# Improving a Binder for the FleQ Domain Protein, Swap by Swap

The target is the flagellar regulatory FleQ domain-containing protein from Gammaproteobacteria.

Target sequence: MDNTDGMIMVVNRSGSAAENLKELIEFMDAPNVCTATPAKWQQEIGDNRLEAVFIGPDLSDKDVRSLVDDIGKLDPNIPIVMLTEEDQE

Starting binder sequence, the first baseline: SEEIREASLRVRFFLRDPDDPSRPVVVVLTAYAVLEENENGDRKITVYIFPDEENGEEAKEAFEKALENNPSIRRILLLALIAPLLQ

This is the structural model for those sequences.
């Protein structure tokens, strides 16, 4: 292990929701955060080491399944965190 | 006047055991967050995390390995809980 900081990726459909979450993650001392859509997430990695993927709640089940599968093919050690909203009402 | 907001989230980790990376293992956590905001606008967030007892032995082992291999998981969990409270 000799790399610089790893990258945390936030994958959402909504740009404004992704941007808000990115700012919070940066505030919480995780300085290398990138936002992406399900269509372009792999391009946004570039030369960075992907440390973790955060999946927002606005993705379809199909997009989630594809992301989980594709990320696993890239590096099976990358944790993927998905929020499933509990009923708050 | 004090404002309190609460949220409960089910968090799924999709993890792969390095010894068997061909399939993901799902680890389920329930997280409960309490956001308190006083009249001055000061905010306090308290987060409780409860592992789901339905997790099997394989899932628990995968989670422990993930924590050892990726120290950011704790921060990622915290971030995942804060976003719904701030909406």
């Amino acid at each position: 292990m000799d790399n610089t900081d790893g990258m945390i990726m936030v994958v959402n459909r909504s740009g404004s929701a992704a941007e808000n979450l990115k700012e919070l993650i940066e505030f919480m001392d995780a300085p290398n955060v990138c936002t992406a859509t399900p269509a372009k997430w792999q391009q946004e990695i570039g030369d960075n080491r992907l440390e973790a993927v955060f999946i927002g709640p606005d993705l379809s089940d199909k997009d989630v399944r594809s992301l989980v599968d594709d990320i696993g093919k890239l590096d099976p050690n990358i944790p993927i965190v998905m929020l499933t909203e509990e009923d708050q009402e | 006047s004090e404002e309190i907001r609460e949220a409960s989230l089910r968090v799924r980790f999709f993890l792969r055991d390095p010894d068997d990376p061909s399939r993901p293992v799902v680890v389920v956590l329930t997280a409960y967050a309490v956001l308190e905001e006083n009249e001055n606008g000061d905010r306090k967030i308290t987060v409780y995390i409860f592992p789901d007892e339905e997790n099997g032995e394989e899932a628990k082992e995968a989670f422990e390995k993930a924590l050892e291999n990726n120290p950011s998981i704790r921060r990622i969990l915290l971030l995942a809980l804060i976003a719904p409270l701030l909406q």

Every structure and effect described here was computed by a model, not measured, and real binding may differ.

## Round 1: A83->I

Residue 83 of the binder sits on its second helix. In the starting design, A83 made only a slight contact with the target's L21. The swap put a larger, branched hydrophobic side chain in its place.

The change was predicted to boost binding, so I83 entered the baseline. The new side chain packed against the target's L21 and L24. The likely reason is size: alanine is too short to fill much of a greasy surface, while isoleucine covers more of it.

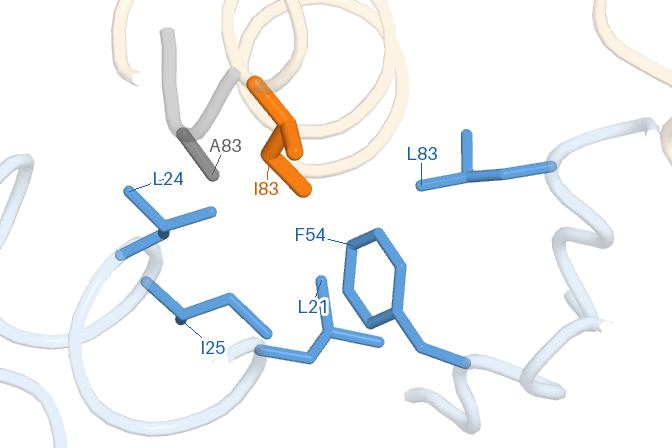
Close-up of A83->I with the old binder laid onto the new pose, showing the target's L21, L24, I25, F54 and L83 in blue, the old side chain in gray and the new one in orange. In every panel, a dashed line is a polar contact in that particular model; some don't hold up in repeat predictions, and the text doesn't count them.

## Round 2: L9->E + R75->S + L79->H

This round changed three binder residues. L9, on the first strand, had no steady contact with the target. R75, on the second helix, formed a salt bridge with the target's E51. L79, farther along that helix, packed against the target's M28.

The trio was predicted to bind far worse, and the baseline stayed as it was. The model gave no reliable placement for the altered binder, so its new contacts cannot be read. Serine cannot replace arginine's charge opposite E51, and histidine is more polar than leucine beside M28. Either loss may have contributed, but the round does not separate them.

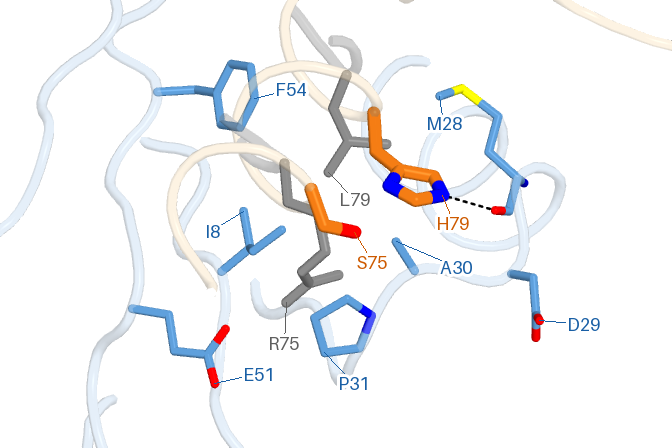
Close-up of R75->S and L79->H, with the target's I8, M28, D29, A30, P31, E51 and F54.

## Round 3: I73->W

I73, on the binder's second helix, packed against the target's P79. The swap kept a hydrophobic residue there but made it much larger and aromatic.

It was computed to be unfavorable, and I73 stayed in the baseline. The predicted position of the binder was too uncertain to say what W73 touched. Tryptophan's bulk may be hard to fit at this spot, though without a dependable pose that remains a guess.

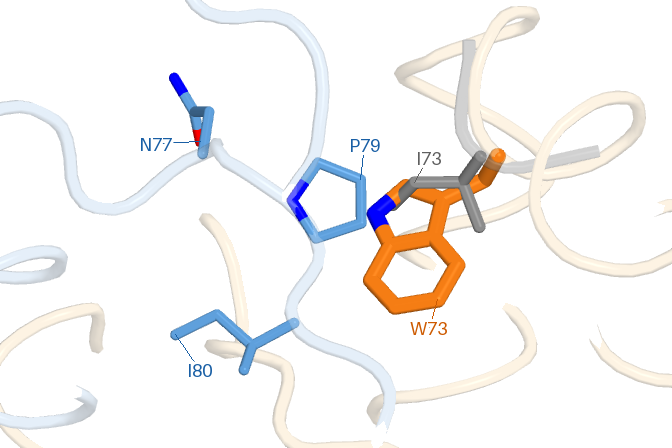
Close-up of I73->W, with the target's N77, P79 and I80.

## Round 4: A59->E

A59 lies on the binder's first helix and had no steady contact with the target. The swap introduced a longer, negatively charged side chain.

The predicted effect was neutral, and the baseline kept A59. E59 found no steady partner on the target either, which fits the lack of change. The binder's R12 did lose its packing against the target's M82, but the ranking hardly moved.

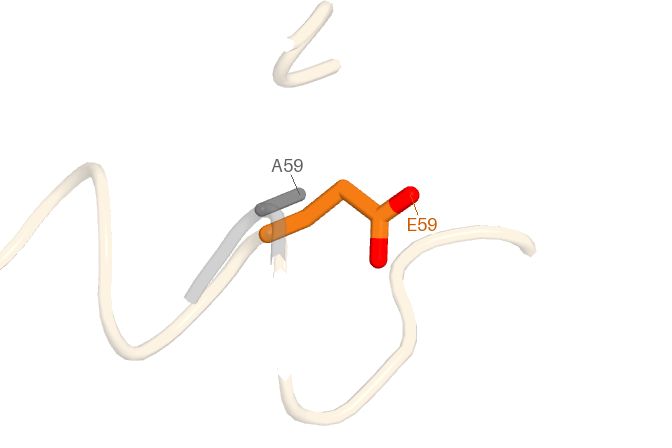
Close-up of A59->E, with no target residue close enough to be drawn.

## Round 5: F14->K + P21->Y

F14, on the binder's first strand, packed against the target's V64, V68, I80 and M82, and its backbone hydrogen-bonded with that of I80. P21, in a loop, packed against the target's P76. One swap brought a positive charge to the strand, and the other brought an aromatic ring to the loop.

Together they ranked far lower, so neither was kept. No trustworthy pose came out for the pair. A charged lysine is a poor match for the hydrophobic residues around F14, which is a plausible cause, but the share due to Y21 is unknown.

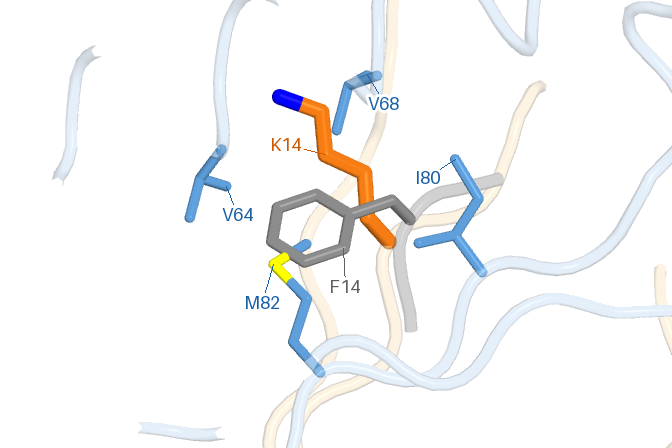
Close-up of F14->K, with the target's V64, V68, I80 and M82.

## Round 6: R12->L + F13->L

Both residues are neighbors on the binder's first strand. R12 packed against the target's M82 and shared a backbone-to-backbone hydrogen bond with it. F13 packed against the target's P79 and V81.

The pair was predicted to bind better, and both leucines joined the baseline. L12 kept the packing and the backbone bond at M82. L13 touched P79, I80 and V81 only lightly, and the neighboring F14 lost its packing against M82. Leucine's hydrophobic character suits M82 better than a charged arginine does, which may have helped, but the two swaps were never tested apart.

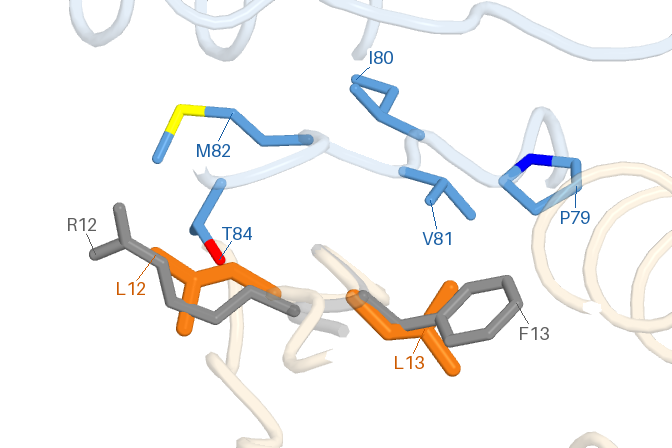
Close-up of R12->L and F13->L, with the target's P79, I80, V81, M82 and T84.

## Round 7: S72->R + I73->V + I82->G

All three residues lie on the binder's second helix. S72 hydrogen-bonded to the target's E51 and packed against E51 and P79. I73 packed against P79, and I82 against M28.

The trio was computed to be favorable, and all three swaps were carried forward. R72 formed a salt bridge with the target's D75, hydrogen-bonded to the backbone of L50 and E51, and kept its packing against E51 and P79, despite sitting near the like-charged R49. V73 still packed against P79, while G82 barely reached M28. Elsewhere, the binder's R16 gained a salt bridge with the target's D69. A positive charge near acidic residues is the most visible likely benefit, but the credit cannot be divided among the three.

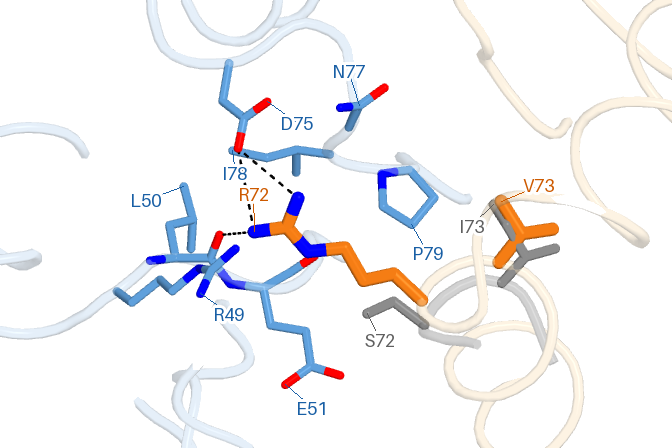
Close-up of S72->R and I73->V, with the target's R49, L50, E51, D75, N77, I78 and P79.

## Round 8: L86->F

L86, near the end of the binder's second helix, packed against the target's L24, F27 and M28. The swap exchanged one hydrophobic side chain for a larger, aromatic one.

The design ranked level with the baseline, which kept L86. F86 still packed against F27 and M28 but no longer against L24, while the binder's I83 picked up the target's L83. Both side chains are hydrophobic, which probably explains why the exchange mattered so little.

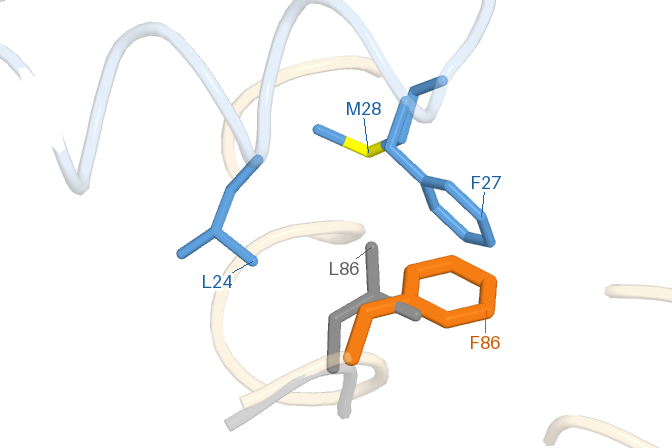
Close-up of L86->F, with the target's L24, F27 and M28.

## Round 9: R16->W + L79->F + A80->I

R16, in a loop of the binder, formed a salt bridge with the target's D69, hydrogen-bonded to the backbone of V68, and packed against G72 and P76. On the second helix, L79 packed against the target's I25, M28, A30 and F54, and A80 against F54.

This combination was predicted to diminish binding, and the baseline was unchanged. W16 packed against V68, G72, P76 and the target's I80, but its salt bridge and hydrogen bond were gone. F79 kept only M28 and A30. The binder's new I80 lost F54 and merely brushed V81. Losing the charge opposite D69 may have hurt, though any of the three swaps could be responsible.

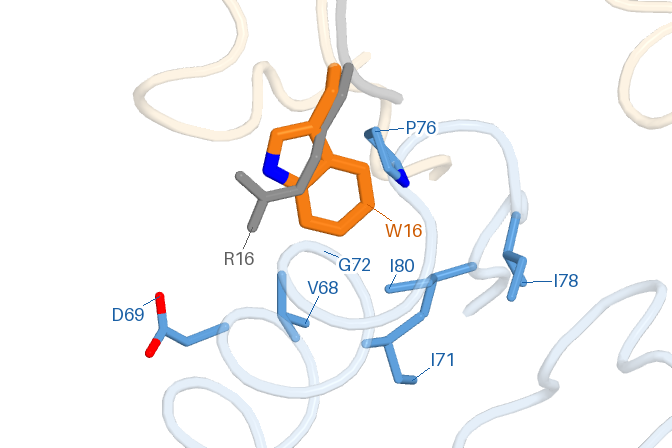
Close-up of R16->W, with the target's V68, D69, I71, G72, P76, I78 and I80.

## Round 10: L13->G + F14->L + R75->S

On the binder's first strand, L13 lightly touched the target's P79, I80 and V81. Beside it, F14 packed against V68 and I80 and shared a backbone-to-backbone hydrogen bond with I80. On the second helix, R75 packed against E51 and formed a salt bridge with it.

The trio was predicted to bind far worse, and none of it was kept. Again the model could not settle on a pose, so the new contacts are unknown. The swaps removed a side chain at 13, an aromatic ring at 14 and a positive charge at 75. Each is a possible cause, and none can be singled out.

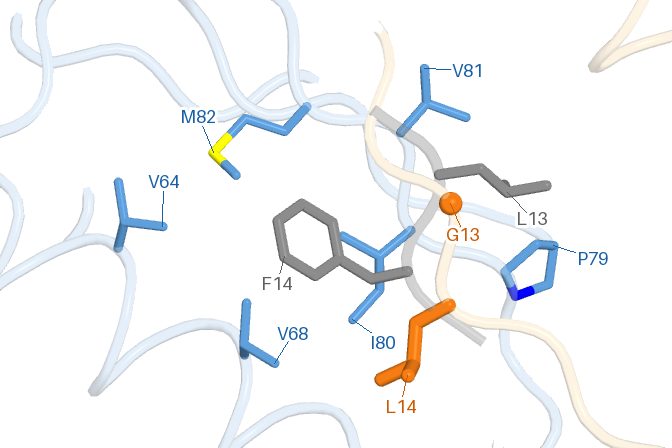
Close-up of L13->G and F14->L, with the target's V64, V68, P79, I80, V81 and M82.

## Round 11: F14->Y

This round changed F14 alone. The residue still packed against the target's V68 and I80, with its backbone bonded to that of I80. Tyrosine keeps the aromatic ring and adds a polar hydroxyl group.

The swap was computed to make almost no difference, and F14 stayed. Y14 reproduced all of those contacts. The similar size and shared aromatic character of the two residues probably account for the tie.

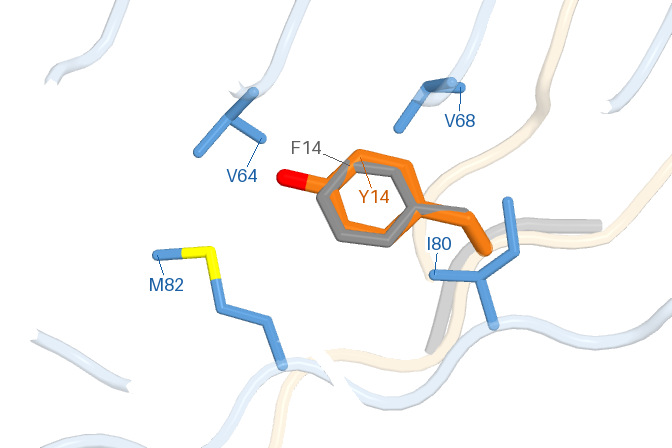
Close-up of F14->Y, with the target's V64, V68, I80 and M82.

## Round 12: R16->M + I76->S

The binder's R16 held its salt bridge with D69, its hydrogen bond to the backbone of V68, and its packing against G72 and P76. I76, on the second helix, packed against the target's A52, V53, F54, P79 and V81.

The pair ranked lower, and the baseline did not change. M16 packed against V68, G72 and P76 but lost both polar interactions. S76 made only faint contacts with A52, F54, P79 and V81. Serine is smaller and more polar than isoleucine, so it likely suits this hydrophobic patch less well, but this round alone cannot weigh the two losses.

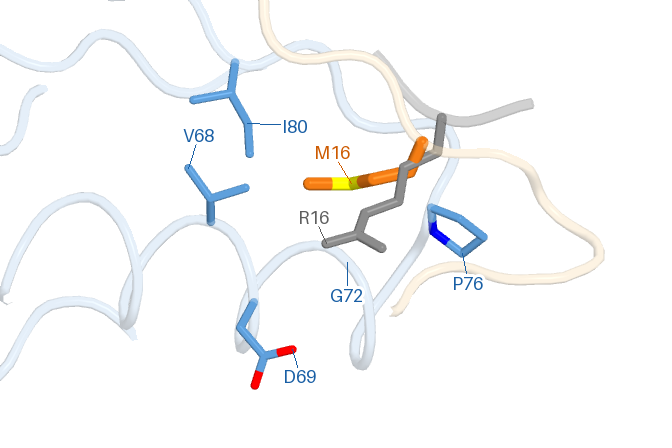
Close-up of R16->M, with the target's V68, D69, G72, P76 and I80.

## Round 13: R16->M

Here the same methionine was tried without the change at 76. The baseline's R16 contacts were as before: a salt bridge with the target's D69, a hydrogen bond to the backbone of V68, and packing against G72 and P76.

The single swap was predicted to bind worse, so R16 remained. M16 packed against V68, G72 and P76, yet had no charge to offer D69. With nothing else altered, the lost polar interactions are the likely reason: hydrophobic packing did not make up for them.

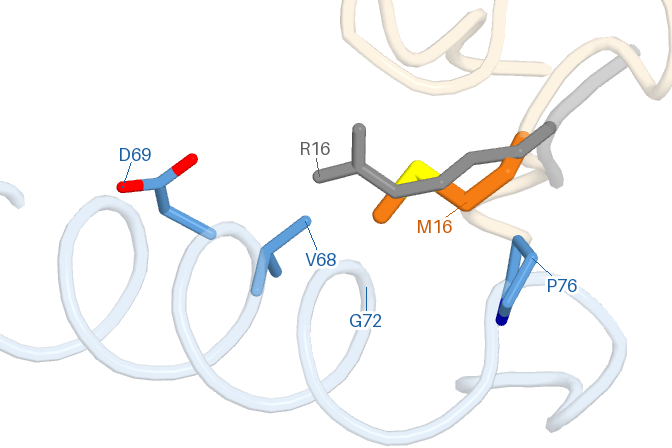
Close-up of R16->M, with the target's V68, D69, G72 and P76.

## Round 14: P84->A

P84 sits on the binder's second helix and had no steady contact with the target. The swap replaced its ring with a small methyl side chain.

It was predicted to boost binding, and A84 joined the baseline. A84 touched nothing steadily either. On the first strand, the binder's L9 and V11 gained packing against the target's L83, while P21 lost P76 and A80 lost F54. These mixed shifts do not explain the gain. Alanine generally suits a helix better than proline does, so the benefit may lie within the binder itself.

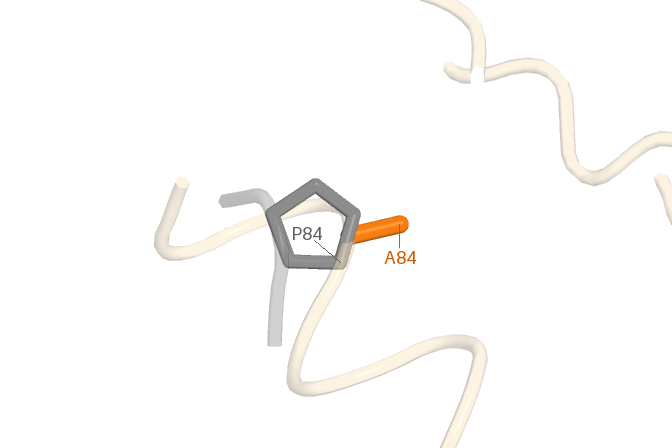
Close-up of P84->A, with no target residue close enough to be drawn.

## Round 15: A80->V + L86->F

Both residues are on the binder's second helix. A80 made slight contact with the target's F54, V81 and L83. L86 packed against L24 and F27.

The pair ranked higher, and both swaps were carried forward. V80 packed against F54 and V81, and F86 packed against L24, F27 and M28. Valine's extra bulk probably filled space that alanine left open. L86->F had been neutral on its own in round 8, which hints that V80 mattered more, but that test used an earlier baseline and A80->V was never tried alone.

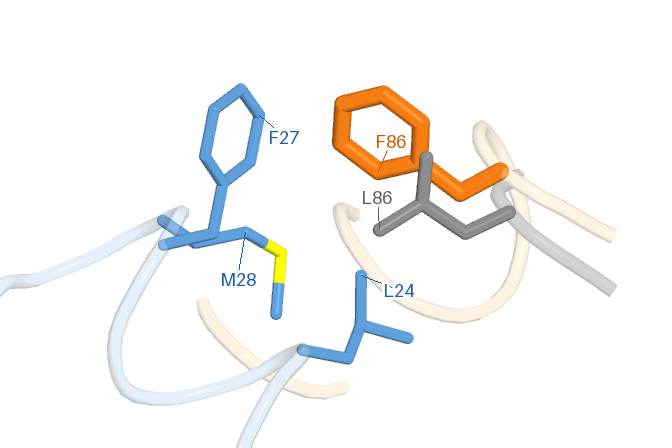
Close-up of L86->F, with the target's L24, F27 and M28.

## Round 16: F50->E + V73->W

F50, on the binder's third strand, had no steady contact with the target. V73, on the second helix, packed against P79. The swaps placed a negative charge at 50 and a large aromatic side chain at 73.

Together they were computed to be unfavorable, and the baseline held. E50 still made no steady contact. W73 packed against P79, I80 and V81, but nearby packing suffered: the binder's I76 lost V81, L79 lost I25, and V80 lost F54. Tryptophan's size may have disturbed its neighbors, although E50 could also have played a part.

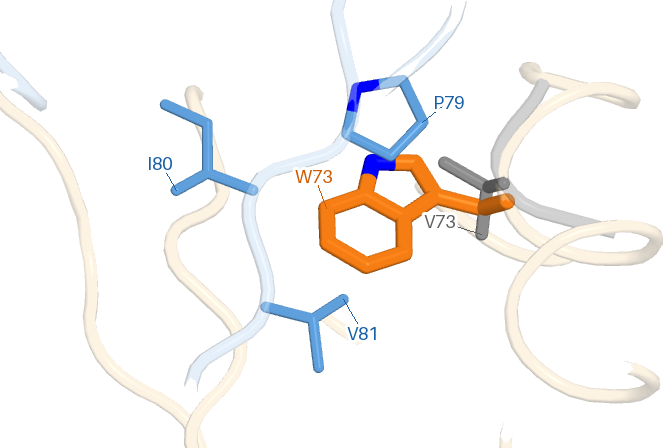
Close-up of V73->W, with the target's P79, I80 and V81.

## Round 17: A66->S + L85->I

A66, on the binder's first helix, and L85, on its second, both lacked steady contact with the target. Both swaps were modest: a small residue became slightly more polar, and one hydrophobic residue replaced another.

The predicted binding was essentially unchanged, and neither swap was adopted. S66 and I85 also made no steady contact, in keeping with mild changes away from the interface.

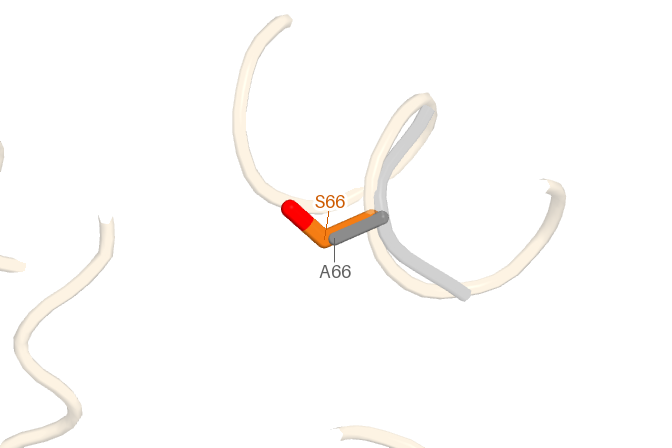
Close-up of A66->S, with no target residue close enough to be drawn.

## Round 18: R72->W + G82->N

The binder's R72 formed a salt bridge with the target's D75, hydrogen-bonded to the backbone of L50, and packed against E51 and P79, with R49 close by. G82, on the same helix, barely touched M28.

The pair was predicted to bind far worse, and the baseline stayed put. W72 packed against E51 and P79 and hydrogen-bonded to E51, but the salt bridge with D75 was gone. N82 packed against M28. Elsewhere, R75 lost its salt bridge with E51, and V80 lost its packing against F54 and V81. Removing a positive charge from this acidic area is a likely part of the cost, but N82 was not tested separately.

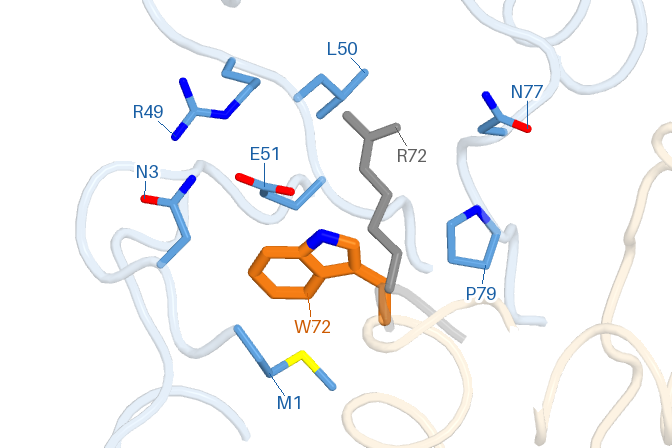
Close-up of R72->W, with the target's M1, N3, R49, L50, E51, N77 and P79.

## The best design

The best design overall was the baseline set in round 15. It carries R12->L, F13->L, S72->R, I73->V, A80->V, I82->G, A83->I, P84->A and L86->F, and was predicted to bind far better than the starting design.

Final binder sequence: SEEIREASLRVLLFLRDPDDPSRPVVVVLTAYAVLEENENGDRKITVYIFPDEENGEEAKEAFEKALENNPRVRRILLLVLGIALFQ

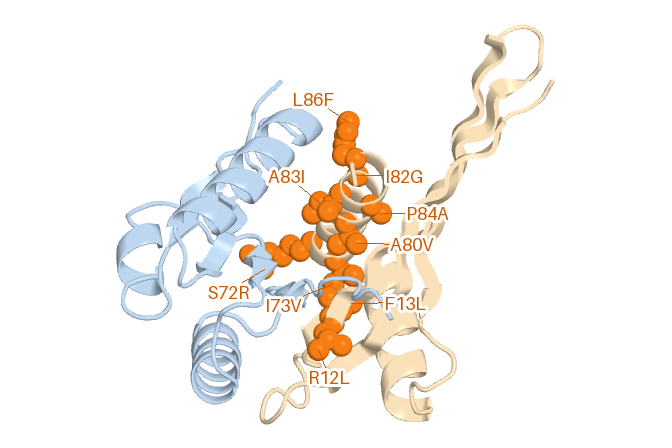
The whole final complex, with the target in pale blue, the binder in pale orange and the side chains that differ from the start as orange spheres.

## What this target wants from a binder

The predictions favor a hydrophobic face on the second helix, flanked by well-placed positive charges. I83 is the clearest hydrophobic lesson: tested alone, it beat alanine beside the target's L21 and L24. V80 did well alongside F86, while phenylalanine and leucine at 86 ranked level when compared directly. I76 and L79 also pack against the target's hydrophobic residues. Designs with S76, H79 or F79 all fared worse, but always with other swaps present.

Bulk has limits. At 73, tryptophan fell short both alone and in combination, so the predictions favor isoleucine or valine against P79. At 82, glycine was part of a successful trio and asparagine part of a failed pair, so its own effect is unsettled.

For charge, R16 has the firmest support. Methionine alone was worse there, so packing without the salt bridge to D69 was not enough. R72 near D75 and R75 opposite E51 look valuable too, but every swap testing them came with others.

On the first strand, an aromatic residue at 14 is favored against V68 and I80: tyrosine matched phenylalanine, while lysine and leucine appeared only in combinations that ranked far lower. Leucines at 12 and 13 worked as a pair.

Finally, residues that never touch the target can still matter. A84 beat P84 with no direct contact, while mild swaps at 59, 66 and 85 changed little. The predictions therefore advise keeping the arginines, filling hydrophobic gaps with side chains of moderate size, and avoiding polar or charged residues where the target is greasy.